Substitutions in a minibinder against a putative purine operon regulator

The target is a putative regulator of the purine operon and putative translation initiation inhibitor from Clostridium sp. D5, possibly a single domain of it.

Target sequence: MKLEKGVNGKMELRKPVPAPYSSAVRADNLIFTSGHLPLDENGNKVEGGIIEQTHQVMKNLKATLEAEGSGLSKVVKATVLLRNRNDWAGMNEVYALYMEDNRPARTAITAGDMKLGSLLEIEVIARI

Starting binder: NDDDVDDEARRLERRARRLARRLRSSRGGGASKNSIELLELQIKHLRRRRRRAEENPPSERARDELRAAARALRSALDEIERRLRNQ

All structures and outcomes here are computed predictions, and no affinity has been measured.

1. The binder substitutions N34->D, L41->I and R48->M score below the starting design, which serves as the reference until a variant surpasses it. In the reference, these residues of binder helix 2 rest against target H55, Y98 and E100 respectively, and R48 also forms a salt bridge to E100. Methionine cannot supply that charge, but the variant has no reliable placement from which to assign a cause.

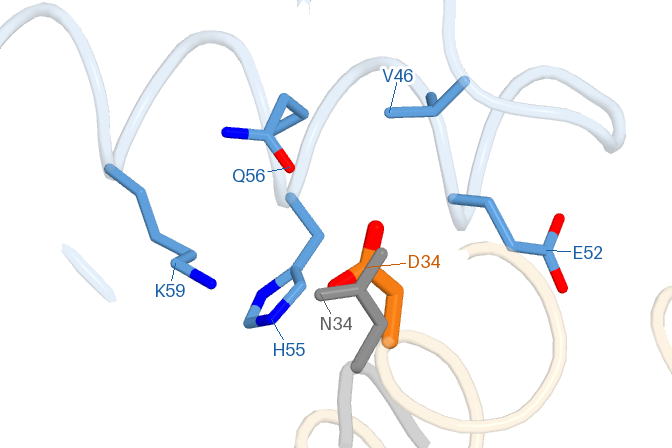
N34->D near target E52, H55 and K59, with the old side chain gray, the new one orange and target residues blue. Only one of the repeated predictions is pictured each time, with dashes for its possible hydrogen bonds; the text goes by what most predictions agree on, which may be fewer bonds.

2. With E37->S, L38->I and K44->Y, the binder is predicted to bind more weakly. E37 hydrogen-bonds to target H55 and pairs with K59, L38 lies against target V94, and K44 pairs with target E100. Serine and tyrosine remove charges that complement the target, a plausible cost, although the new arrangement is uncertain.

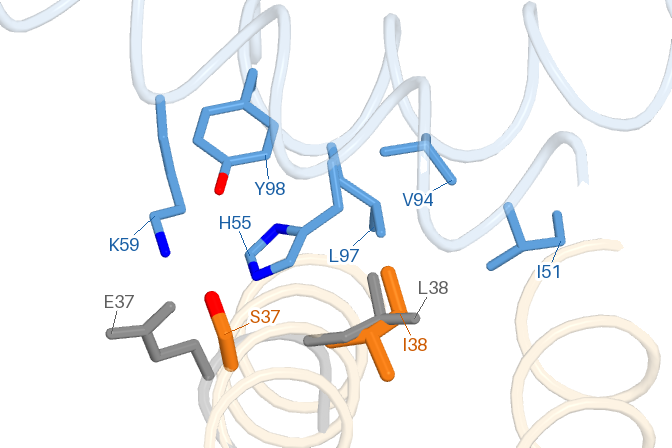
L38->I and E37->S near target H55, K59 and V94, with the designs superimposed.

3. L38->F, Q42->R and R83->Y rank lower than the reference. Larger side chains replace those against target V94 and L97, while binder helix 3 loses the arginine that pairs with target E52. Crowding or lost charge could be responsible; the model does not settle on a binding mode.

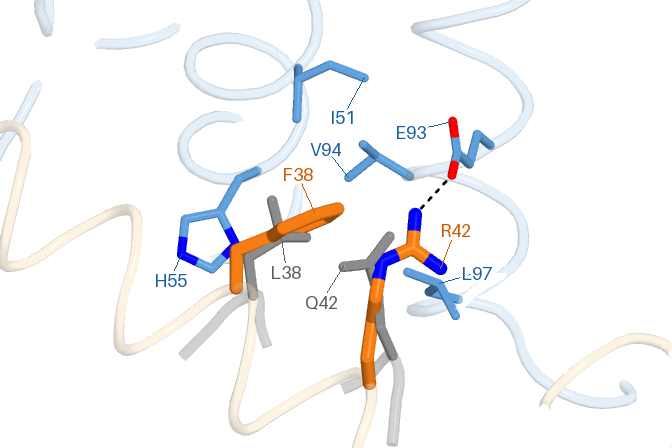
L38->F and Q42->R near target E93, V94 and L97.

4. The modelled interface deteriorates with L41->V, H45->Q and R48->L. Valine shortens the side chain against target Y98, glutamine removes the ring against L97, and leucine cannot form a salt bridge to E100. Their actual contacts remain unresolved.

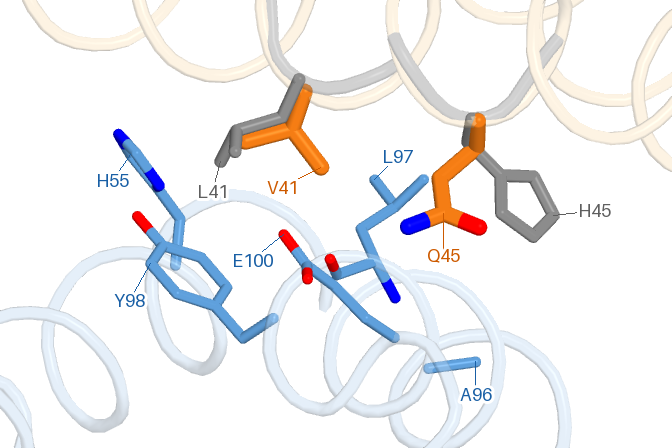
L41->V and H45->Q near target L97, Y98 and E100, with the designs superimposed.

5. L38->I together with R52->D is predicted to be damaging. Isoleucine reshapes the side chain beside target V94, while aspartate reverses the charge that pairs with target D101. Repulsion from that acidic loop is a reasonable inference, though no dependable complex emerges.

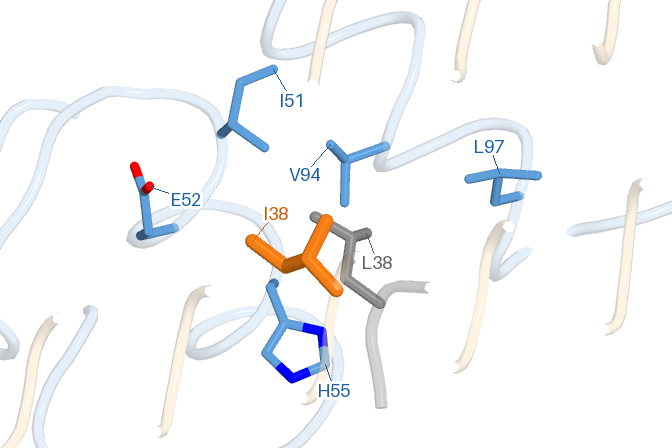
L38->I near target H55, V94 and L97.

6. The variant carrying N34->S, E37->Q and L38->I scores below the reference. It alters the binder residues facing target H55, K59 and V94. Glutamine keeps the shape of glutamate but lacks the charge for a salt bridge to K59, which may matter; the variant's position on the target is unclear.

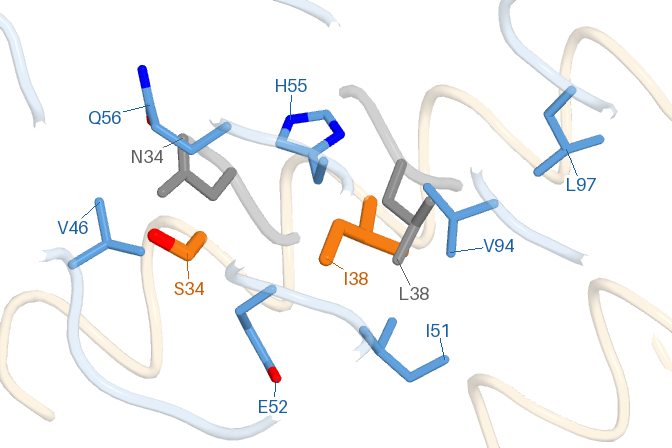
L38->I and N34->S near target H55 and V94.

7. With Q42->H, D64->A and I80->Y, the binder is predicted to bind much more tightly, and this variant becomes the reference. H42 keeps the glutamine's contact with target L97 and adds a hydrogen bond to E93. Histidine suits this spot, offering a flat ring to the leucine and a hydrogen-bond donor to the acid. On binder helix 3, position 64 has no lasting target contact before or after, and Y80 newly grazes target I51. H42 is the most visible explanation, but its contribution is not isolated.

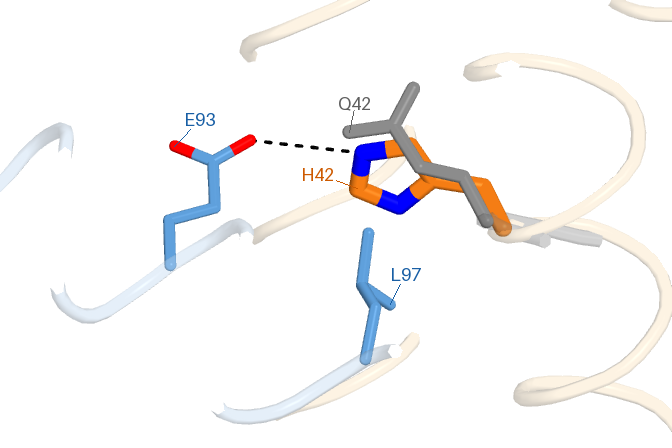
Q42->H beside target E93 and L97.

8. L38->F, R52->M and A72->V rank lower, so the reference stands. F38 still meets target H55 but trades V94 for K59, M52 loses the salt bridge to target D101, and V72 presses against target I51 and E93, where alanine only brushed E93. The binder shifts: H42 gains a hydrogen bond to target H55, while E37 loses its own and N34 leaves that residue. The new packing apparently fails to offset the losses.

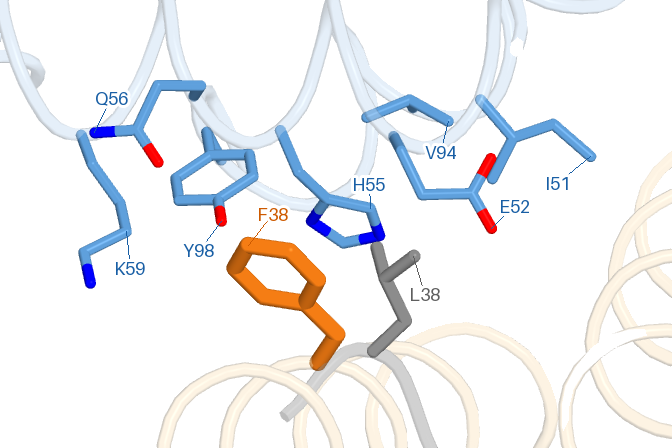
L38->F near target H55, K59 and V94.

9. The modelled interface deteriorates sharply with N34->R, L38->I and K44->R. R34 lies against target V46 instead of H55, and I38 keeps H55 but exchanges V94 for I51. R44 does not maintain the lysine's salt bridge to target E100, so conserving a charge does not guarantee its pairing.

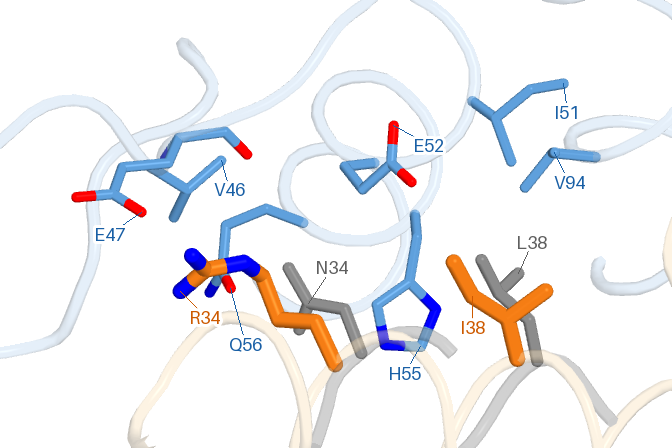
L38->I and N34->R near target V46, I51 and H55.

10. H45->V and R52->D score below the reference. The binder docks differently, with V45 against target E93, whereas histidine lay on L97. D52 has no persistent partner in place of the arginine's salt bridge to target D101, consistent with an acid being unsuited to this acidic loop.

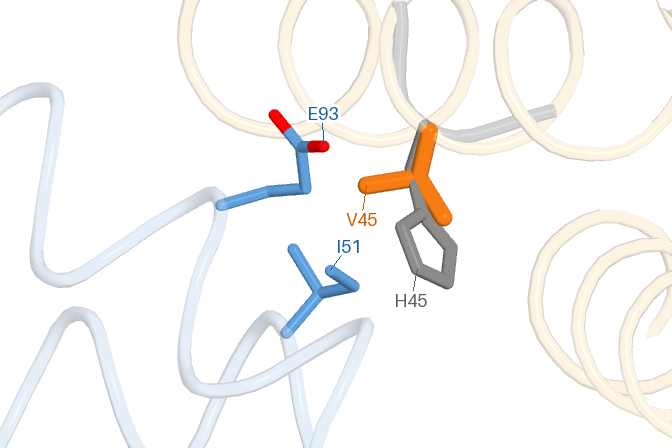
H45->V near target I51 and E93, with the designs superimposed.

11. L38->E, H45->N and R48->N are predicted to be severely damaging. L38 contacts target H55 and V94, H45 covers L97, and R48 pairs with D101 in this reference. Adding an acid at a packing position while removing a ring and a positive charge could explain why no credible complex is found.

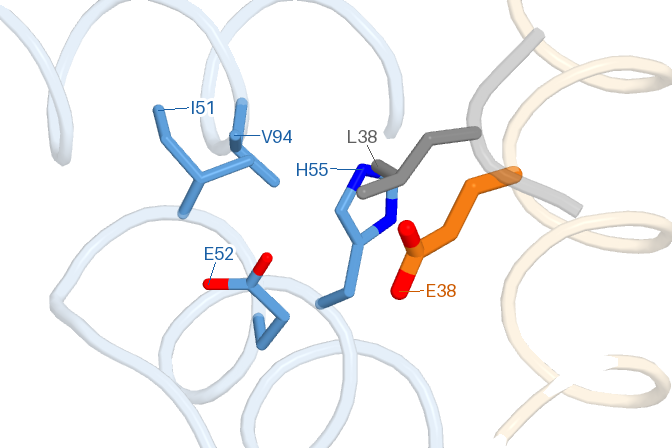
L38->E near target H55 and V94.

12. The modelled interface improves with G30->S, L38->I and E79->R, and all are carried into the new reference. On binder helix 3, E79 had no stable partner, whereas R79 lies along target I51 and forms a salt bridge to E93. Its long aliphatic stem and charged tip suit this mixed surface. I38 retains target H55 but loses V94, and position 30 stays without a regular contact. L38->I also appeared in lower-ranking variants, so the arginine is the likelier source of the gain.

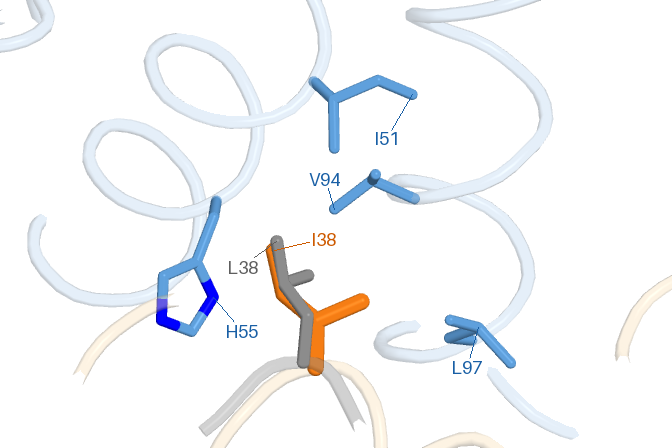
L38->I near target H55 and V94.

13. With H45->L and R79->F, the binder is predicted to bind far more weakly. Both replacements could in principle pack on the hydrophobic partners of these positions, target L97 and I51, but phenylalanine cannot pair with E93. That loss may contribute, although the variant cannot be placed with confidence.

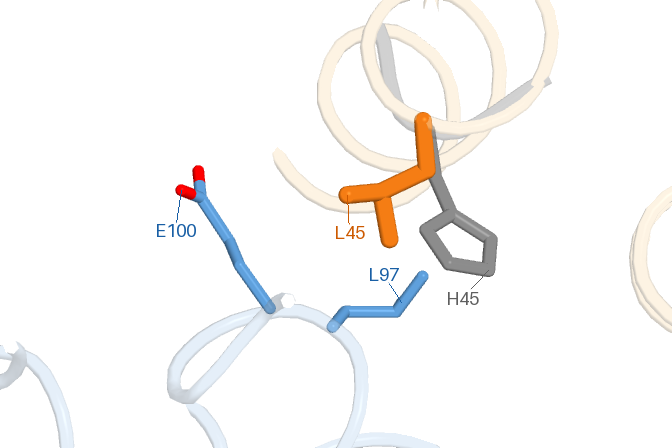
H45->L near target L97 and E100, with the designs superimposed.

14. H42->F and R49->E are predicted to be tolerated, scoring about level with the reference, which is retained. In a different binding mode, F42 gives up the hydrogen bond to target E93 and nestles against H55, L97 and Y98. E49 loses the arginine's salt bridge to target D101 but also its unfavorable proximity to R103. These gains and losses may cancel.

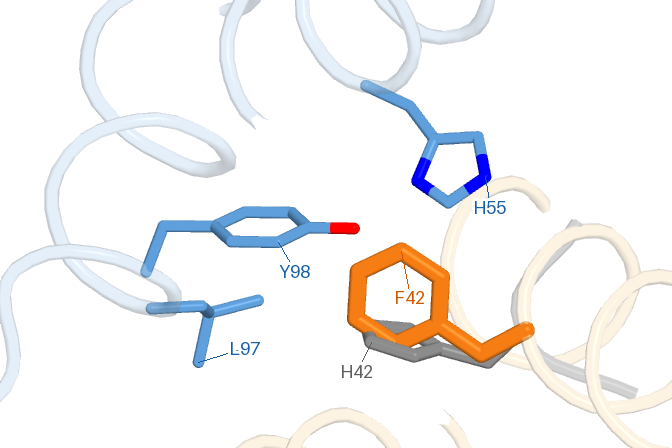
H42->F near target H55, L97 and Y98, with the designs superimposed.

15. E37->Q, R49->M and A76->I rank far lower than the reference. The substitutions neutralize partners of target K59 and D101 and add bulk where alanine skims target E93. Weaker charge complementarity is a possible cause, but the new contacts are undetermined.

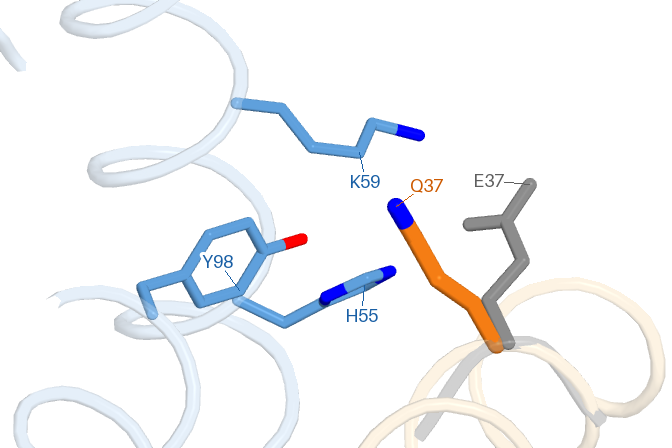
E37->Q near target H55 and K59, with the designs superimposed.

16. H45->F and A72->S are predicted to be advantageous, and the variant becomes the reference. F45 preserves the histidine's packing on target L97 and extends it to E100, while S72 makes slight contact with target E93, where alanine had no consistent partner. A nonpolar ring plausibly fits the leucine and the glutamate's aliphatic stem, though the serine may share the credit.

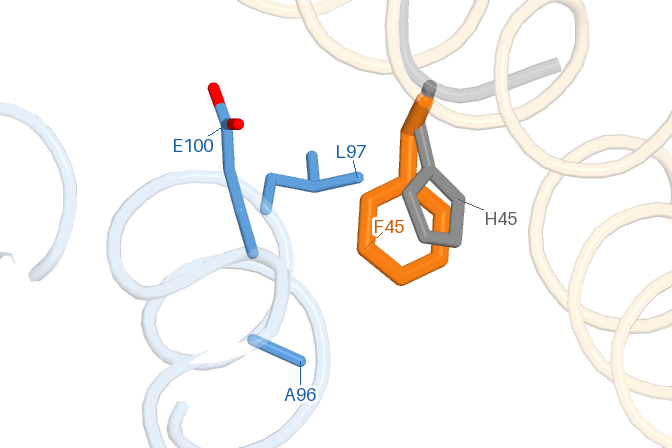
H45->F beside target A96, L97 and E100.

17. N34->L, E37->S and F45->W score far below the reference. They replace the polar residues against target H55, remove the charge facing K59, and enlarge the ring over L97 and E100. Tryptophan may be too large, but without a trustworthy model this cannot be separated from the other changes.

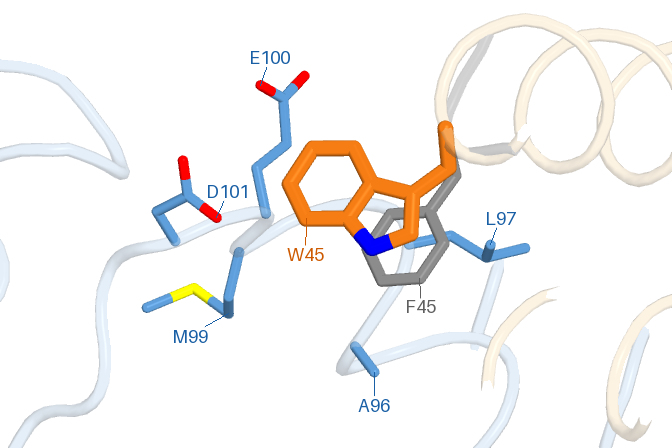
F45->W near target L97 and E100, with the designs superimposed.

18. The modelled interface deteriorates with E37->V, R49->V and A76->S. The binder reorients, and V37 still touches target H55 but lacks the hydrogen bond and the salt bridge to K59. V49 loses the pairing with target D101. S76 hydrogen-bonds to target E52 instead of skimming E93, apparently too little compensation.

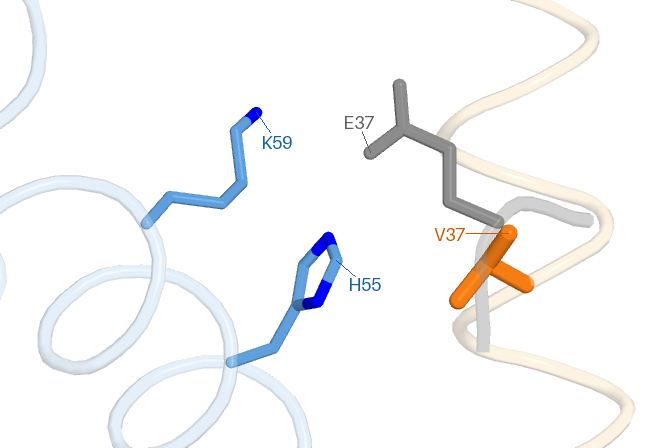
E37->V near target H55 and K59.

19. With E37->Q, R52->E and R83->N, the binder is predicted to bind much more weakly. In an altered arrangement, Q37 leaves target H55 and K59 to rest on I51 and hydrogen-bond to E52. Binder E52 and N83 find no lasting partners, whereas the arginines paired with target D101 and E52 respectively. These separated salt bridges probably help to orient the binder.

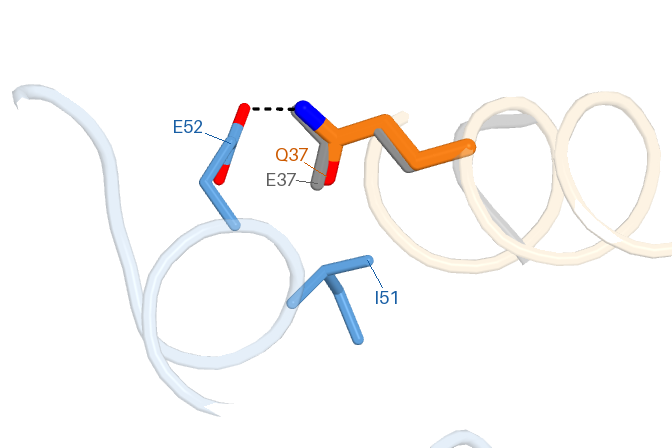
E37->Q near target I51 and E52, with the designs superimposed.

The best design is variant 16, which carries G30->S, L38->I, Q42->H, H45->F, D64->A, A72->S, E79->R and I80->Y. It ranks far higher than the starting design, and its interface is predicted with confidence.

Final binder: NDDDVDDEARRLERRARRLARRLRSSRGGSASKNSIEILELHIKFLRRRRRRAEENPPSERARAELRAAARSLRSALDRYERRLRNQ

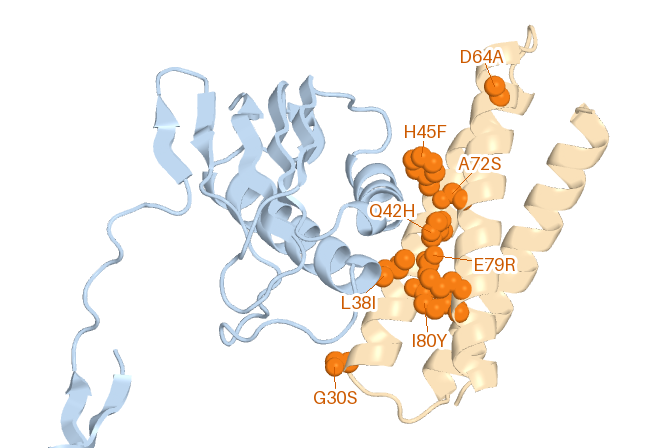
The final complex, with the target pale blue, the binder pale orange and side chains that differ from the start as orange spheres.

The predictions favor a binder that covers the target's helical L97 and Y98 and matches the surrounding charges. On binder helix 2, L41 packs against both, F45 lays a ring over target L97 and E100, and H42 combines packing with a hydrogen bond to target E93. Binder N34, E37 and I38 surround target H55, with the acid also reaching K59. The target's E100 and D101 loop calls for basic side chains, supplied by K44, R48, R49 and R52. From helix 3, R79 meets target I51 and E93, R83 pairs with target E52, and E65 pairs with target R103, although binder R49 and R61 remain close to that like charge.

The predictions argue against removing the acid at binder position 37 or the arginines at 48, 52, 79 and 83, and against replacing N34, L41 or K44. Phenylalanine or glutamate at 38, and nonaromatic residues or tryptophan at 45, likewise occur only in lower-ranking variants. Because every variant combines substitutions, these preferences are inferences from groups of changes.